Biochemist: The target is an AraC effector-binding domain-containing protein from Bacillota.

Target sequence: MEVEIVERNAFTAIGKKRTFSVENDAQKEKISQFWQEANANGDAERINELAEFATIDGILGVCQRNGDKMDYYIAIESELTPPEDMEKLTIPASKWAIFKSVGPLPSSIQKVWGYIYSQWFQACNYTHGNAPELEVYTEGDTTATDYYSEVWIPVVEKD

Starting minibinder sequence: MSISKEELAERVFDKIVEEIEGEFNVEFTRDVDSIRTFKNPIGQFVVFKVTTDEGKELEALVDYIADEDHVTVIMFVVDKDGDEVYPEFLFTIN

Folding the sequences together gives this model.
Amino acid sequence: MEVEIVERNAFTAIGKKRTFSVENDAQKEKISQFWQEANANGDAERINELAEFATIDGILGVCQRNGDKMDYYIAIESELTPPEDMEKLTIPASKWAIFKSVGPLPSSIQKVWGYIYSQWFQACNYTHGNAPELEVYTEGDTTATDYYSEVWIPVVEKD
Amino acid sequence: MSISKEELAERVFDKIVEEIEGEFNVEFTRDVDSIRTFKNPIGQFVVFKVTTDEGKELEALVDYIADEDHVTVIMFVVDKDGDEVYPEFLFTIN
């Protein structure tokens, strides 16, 4: 699996947040439900339409873990003032390991997540940086065999 | 339903044998001491090593959700670069 390492300045995103407990992996189903609700009620489309000079091509899943809880955002890169029902977050400047995912959801991106933590971190010259982890979902048919998504991991060089 | 990483790995390996060996004319052994868990933002995976009869070393990546009466599993068999060597399987443990 190919990985690209890039440095990127801090940027802002706007969207909707939910906070989940990670005990007993309770967040897995709840994140999936969050996306299903956002797609069904039009929030994902509203968020996508708020893109402003976005350089990341897609809707973001922003994962920020704090102990036994996780904040998860469905968001878009934007410098607009968020609507009252949305929040703004700043993603800090970071070196990013970007992993490409090709194939239908959910299996394509789950395989990438599995590879990152089971194999890539065991063999790479990086440790986890101090920033959220990102999922990037491009526009398109998420059931297609060529559907494209990405996982972005903040990293710091060892040594 | 509660399931240990050891029981999950055993059940998944049985599925690998059932679905892959005959279809692809391959035999697997698993390393029972290789069972690991790791965490990503959306949950936890179970991982264990398997070896083919020709000596190829692979990993089973097990993504699962445990419910009251069943466990739903997506399983990948991947090489050292994370590429699937055999088809992925979605199945249920009751």

Structural biologist: Every structure and binding effect here is computed, not measured.

Biochemist: What do the binder mutations D63L and D81N do?

Structural biologist: Asp63 forms a salt bridge with target Lys28 and rests against Gln110, while Asp81 shares a backbone hydrogen bond with target Met1. The variant is predicted to bind worse. It has no reliable pose, but I suspect the lost charge pair, which leucine cannot supply.

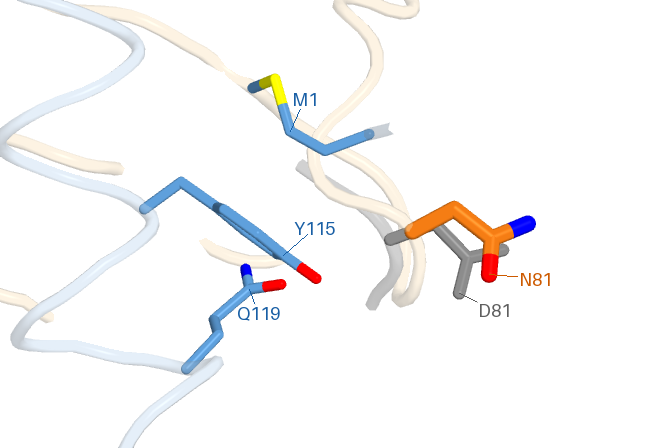
D81N near target Met1, Tyr115 and Gln119, with the old side chain gray, the new one orange and target residues blue. Throughout, dashed lines are the polar contacts of just the one model drawn; some don't hold up in repeat predictions, and the text doesn't count them.

Biochemist: And F76I?

Structural biologist: Phe76 lies against the target's helical Ser107 and Lys111. The predicted effect is negative. The new contacts are uncertain, though isoleucine may cover that surface less well than a broad ring.

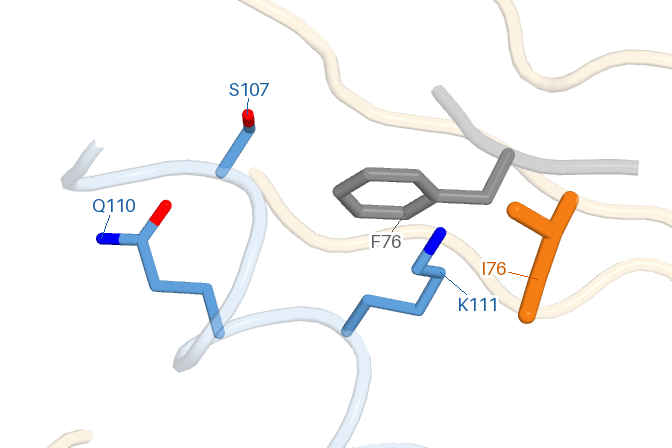
F76I beside target Ser107, Gln110 and Lys111.

Biochemist: What about I42Q with D83Y?

Structural biologist: Both sit in loops, Ile42 grazing target residues including Lys28 and Ile31, and Asp83 grazing target Met1. Predicted affinity is about the same, so the starting design remains the incumbent. Gln42 makes a backbone hydrogen bond with target Lys28 and meets Trp113, Tyr83 leans on target Met1, and binder Lys39 pairs with target Asp25. Added contacts need not bring a net gain.

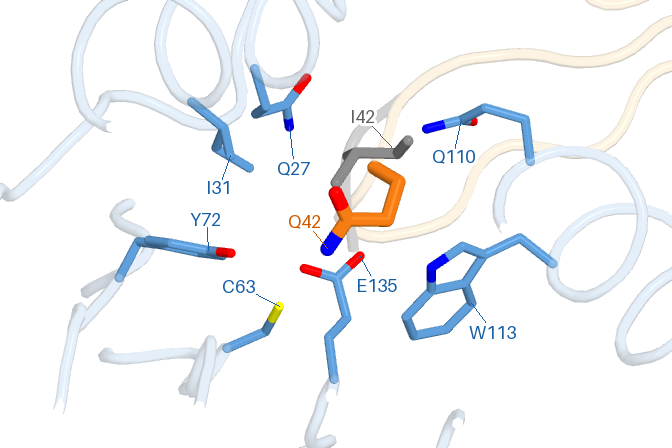
I42Q among target Gln27, Ile31, Trp113 and Glu135.

Biochemist: How do G43P and D79E fare?

Structural biologist: Gly43 skims target Asp25, Gln27 and Lys28, and the backbone of Asp79 hydrogen-bonds to target Gln119. The pair is computed to be strongly unfavorable. No dependable pose emerges. Proline may distort the binder's strand, but its effect isn't isolated.

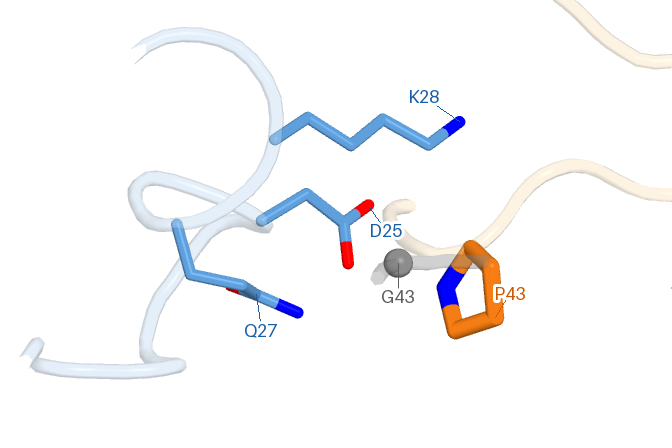
G43P laid onto the incumbent's pose, near target Asp25, Gln27 and Lys28.

Biochemist: And E59Q with Y64F?

Structural biologist: Glu59 hydrogen-bonds to target Gln119, and Tyr64 to target Lys28 through its backbone. Predicted affinity is lower. Without a trustworthy pose the cause is unclear, since both replacements could in principle keep those bonds.

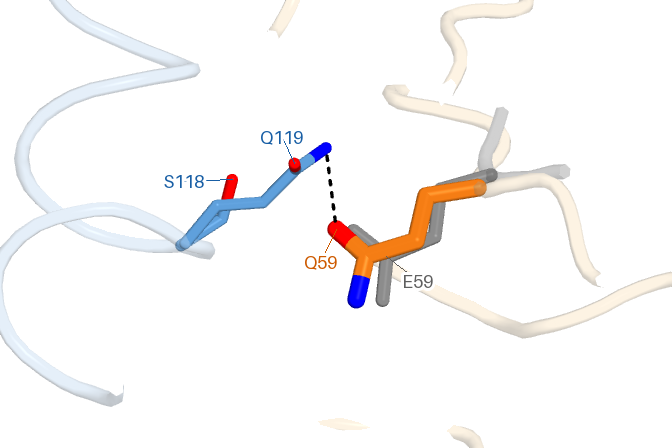
E59Q beside target Ser118 and Gln119.

Biochemist: What happens with G43K and D79N?

Structural biologist: Gly43 again sits near target Lys28, and Asp79 bonds to target Gln119. These mutations are expected to hurt. The binder's placement is uncertain; lysine might crowd the site or repel that target lysine, though Asn79 could also contribute.

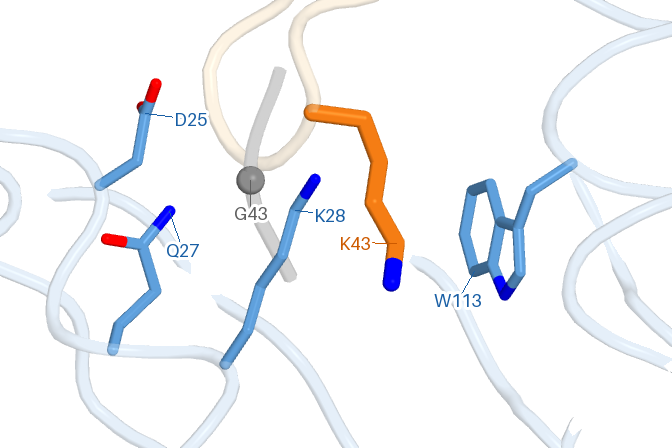
G43K near target Asp25, Gln27, Lys28 and Trp113.

Biochemist: How about I42N and F45Q?

Structural biologist: Ile42 lightly touches the target around Ile31 and Glu135, while Phe45 covers target Gly114. The variant is predicted to bind worse. Its contacts can't be assigned, but both mutations trade hydrophobic side chains for amides, which may weaken packing.

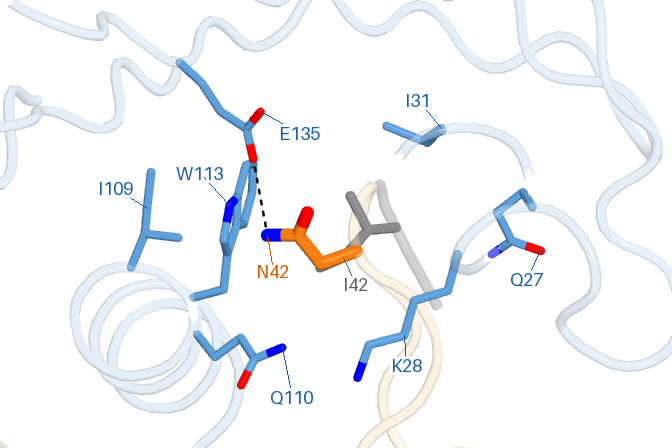
I42N among target Lys28, Ile31, Trp113 and Glu135.

Biochemist: And G82A with E88N?

Structural biologist: Gly82 brushes target Met1, Lys111, Tyr115 and Gln119, and Glu88 hydrogen-bonds to target Ser107. Predicted affinity is much lower. With no credible pose, I can only suggest that the loop needs glycine's flexibility or that asparagine lacks glutamate's reach.

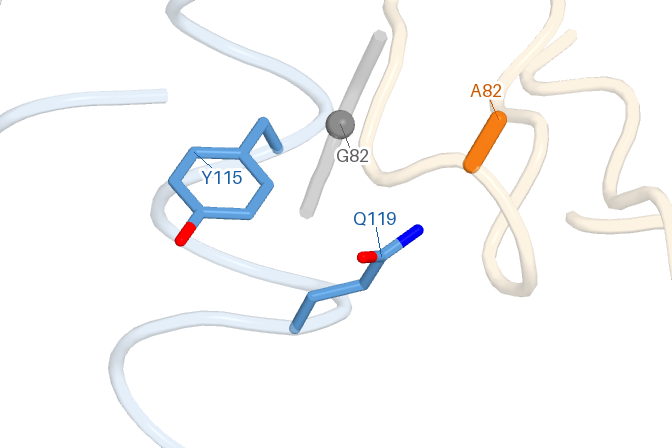
G82A laid onto the incumbent's pose, near target Tyr115 and Gln119.

Biochemist: What does F45S do alone?

Structural biologist: Phe45 lies over Gly114 in a target helix. The mutation is computed to be unfavorable, and the starting design stays. The new geometry is unresolved, but glycine leaves an open patch on a helix, which a ring probably fills better than serine.

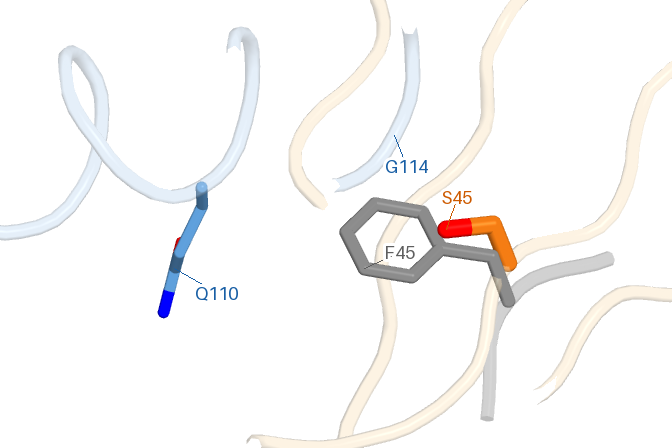
F45S beside target Gln110 and Gly114.

Biochemist: And F38V?

Structural biologist: Phe38 sits against target Tyr117 and Ser118. Predicted affinity is much higher, making this variant the incumbent. Val38 keeps both partners, and binder Ile65 now reaches target Glu29. A compact, branched residue suits a strand and may let the sheet settle more comfortably, though the contacts alone hardly explain so large a gain.

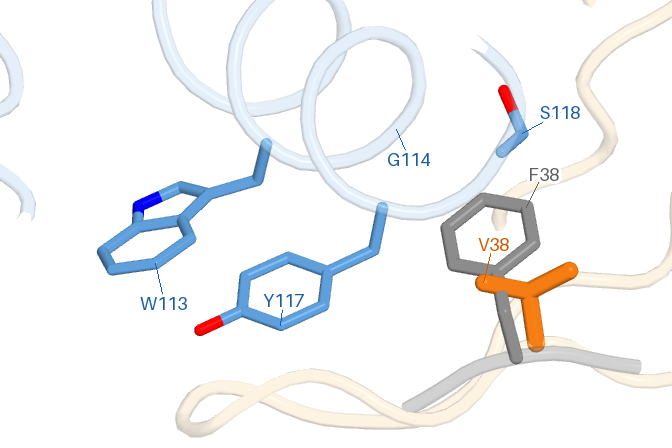
F38V near target Trp113, Gly114, Tyr117 and Ser118.

Biochemist: On that background, what about I42N and F45K?

Structural biologist: Ile42 now contacts target Trp113, and Phe45 meets target Gln110 and Gly114. The predicted effect is strongly negative. Asn42 hydrogen-bonds to target Glu135 instead, Lys45 retains only Gly114, and binder Gln44 loses its backbone bond to target Lys28. A new polar bond apparently cannot repay the lost hydrophobic packing.

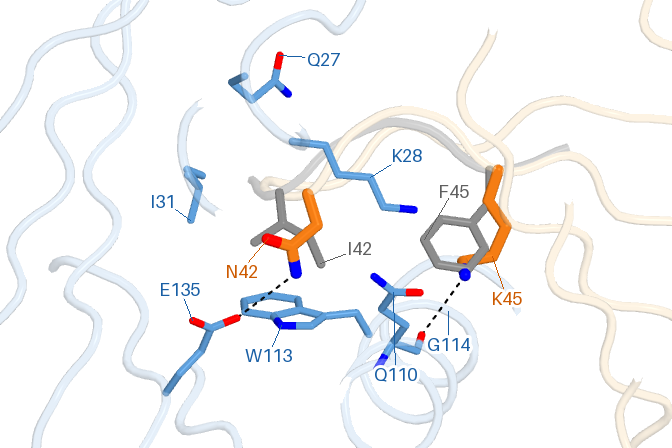
I42N and F45K near target Gln110, Trp113, Gly114 and Glu135.

Biochemist: How do D67Y and E84S fare?

Structural biologist: Asp67 sits near the similarly charged target Glu29, and Glu84 forms a salt bridge with target Lys111. Together the mutations are expected to help, and both carry forward. Tyr67 rests on Glu29 and hydrogen-bonds to it, while Ser84 hydrogen-bonds to Lys111. Relief of charge repulsion is plausible, although neither mutation appears alone.

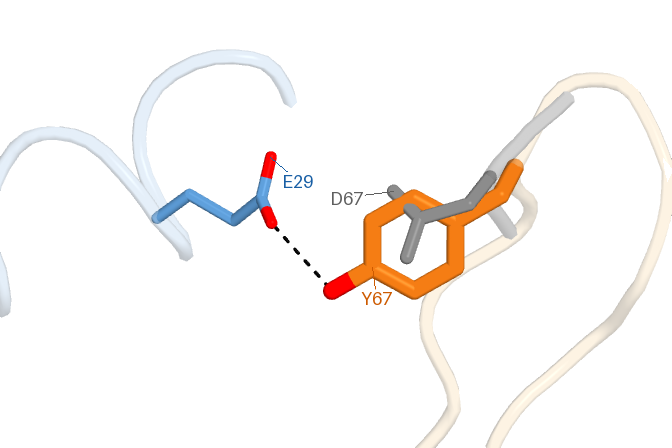
D67Y beside target Glu29.

Biochemist: What about E59N with L61I?

Structural biologist: Glu59 touches and hydrogen-bonds to target Gln119, and Leu61 contacts target Gly114 and Tyr115. This variant is predicted to bind better and becomes the incumbent. Asn59 keeps its hold on Gln119, while Ile61 retains only Gly114. The backbones of binder Asp79 and Lys80 gain bonds to Gln119, and binder Asp63 meets target Gln110, so the pair may improve the fit of its neighbors.

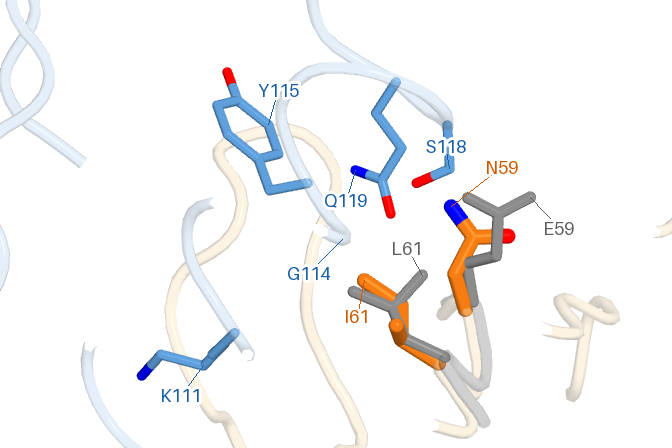
L61I and E59N near target Gly114, Tyr115 and Gln119.

Biochemist: And K39V with G43W?

Structural biologist: Lys39 only grazes target Tyr117, as Gly43 does target Asp25, Gln27 and Lys28. The combination is computed to be highly unfavorable. Val39 has no lasting contact, and Trp43 presses against target Lys28, Gln110 and Trp113. Binder Ile42 gains target Cys63 and Met70, but binder Asn40 loses Trp113, and binder Pro41 loses Gln27 and Cys63. The bulky ring probably displaces the adjoining loop.

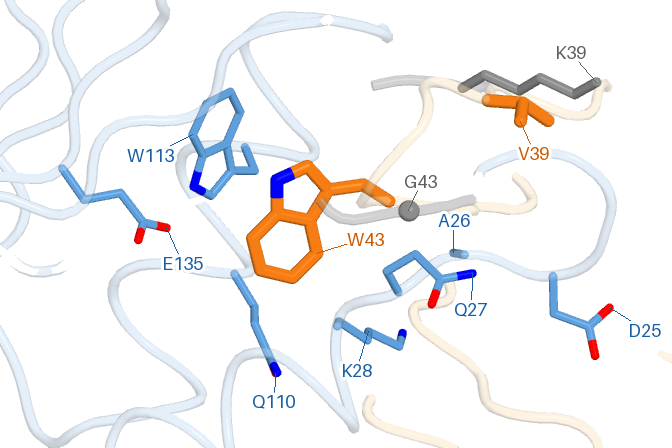
G43W and K39V with target Gln27, Lys28, Gln110 and Trp113.

Biochemist: What does D81N do by itself?

Structural biologist: Asp81 bonds to target Met1, backbone to backbone. Predicted affinity is essentially unchanged, so the incumbent stands. Asn81 keeps that bond, which needs no particular side chain. This points to D63L as the liability in the earlier pairing, although the background differs.

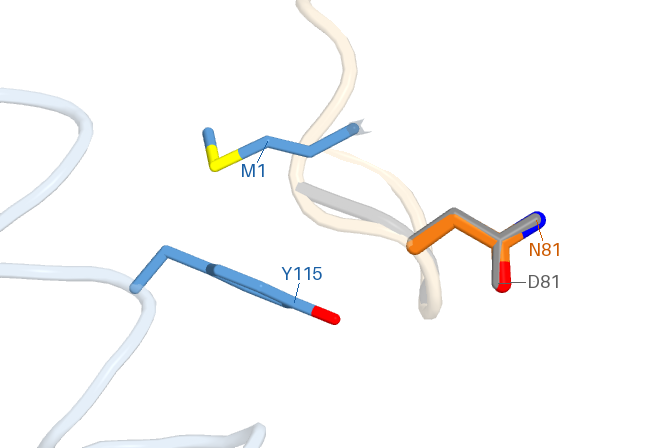
D81N beside target Met1 and Tyr115.

Biochemist: How about F76D and D81W?

Structural biologist: Phe76 spans target Ser107, Gln110 and Lys111, and Asp81 has its backbone bond to target Met1. The variant is predicted to bind far worse. Trp81 preserves that bond, and binder Asp76 and Glu88 form salt bridges with Lys111. However, position 76 lets go of Ser107 and Gln110, and binder Phe45, Ile61 and Val78 all lose packing. Charge pairing seems a poor substitute for the ring.

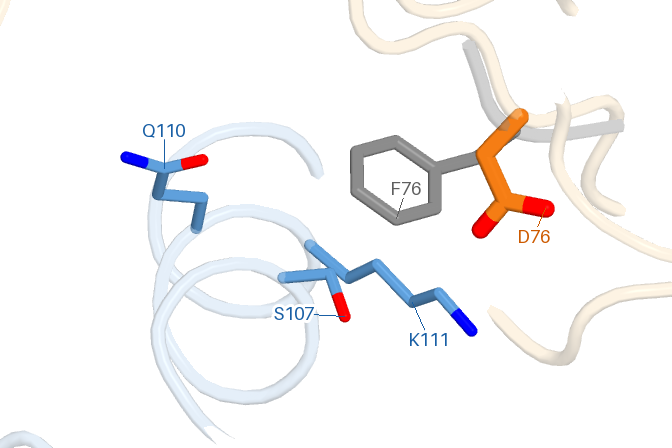
F76D beside target Ser107, Gln110 and Lys111.

Biochemist: And P41L with V78D?

Structural biologist: Pro41 nestles among target Cys63, Trp113, Tyr117 and Glu133, its backbone bonded to Gln27, while Val78 leans on target Lys111. These mutations are expected to hurt considerably. Leu41 keeps Gln27 and Cys63 but trades the rest for target Gln64 and Arg65, and Asp78 scarcely reaches Lys111. Binder Gln44 gains a bond to target Asp25, yet binder Asn40, Ile42 and Phe45 lose contacts, suggesting that the loop is unseated.

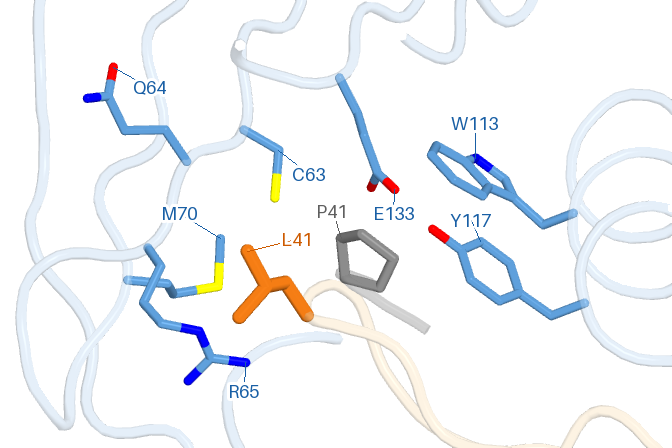
P41L among target Cys63, Gln64, Arg65, Trp113 and Tyr117.

Biochemist: Which design ranks highest overall?

Structural biologist: The one carrying F38V, E59N, L61I, D67Y and E84S, which is predicted to bind far better than the start, with a confidently modelled interface.

Its sequence: MSISKEELAERVFDKIVEEIEGEFNVEFTRDVDSIRTVKNPIGQFVVFKVTTDEGKELNAIVDYIAYEDHVTVIMFVVDKDGDSVYPEFLFTIN

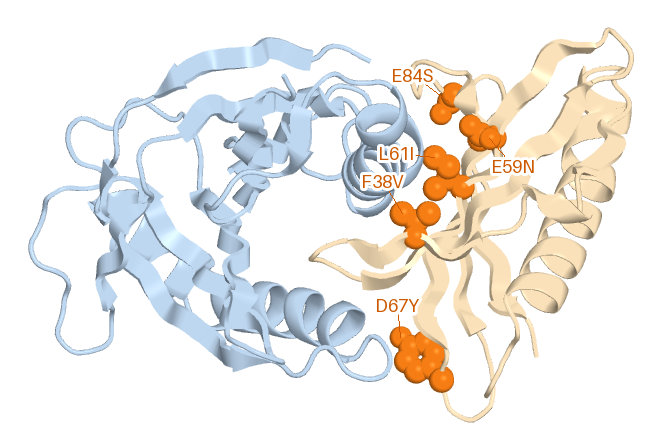
The final complex, with the target pale blue, the binder pale orange and side chains that differ from the start as orange spheres.

Biochemist: So what does this target want from a binder?

Structural biologist: The predictions favor a closely fitting, largely hydrophobic sheet against the target's helical surface from Ser107 to Gln119. On the binder, that means compact valine at 38 and aromatic rings at 45 and 76, each supported by a single mutation. Paired mutations suggest keeping Pro41 and Ile42 against target Trp113, although glutamine appears tolerated at 42, and favor Asn59 with Ile61 facing target Gln119 and Gly114.

Around that core, the predictions favor an acidic residue at 63 for target Lys28, and uncharged Tyr67 with Ser84 facing target Glu29 and Lys111. They argue against replacing the phenylalanines at 45 and 76 with small or charged residues and, more tentatively, against replacing binder Gly43 or Gly82. Above all, they discourage new hydrogen bonds or salt bridges that come at the cost of existing packing.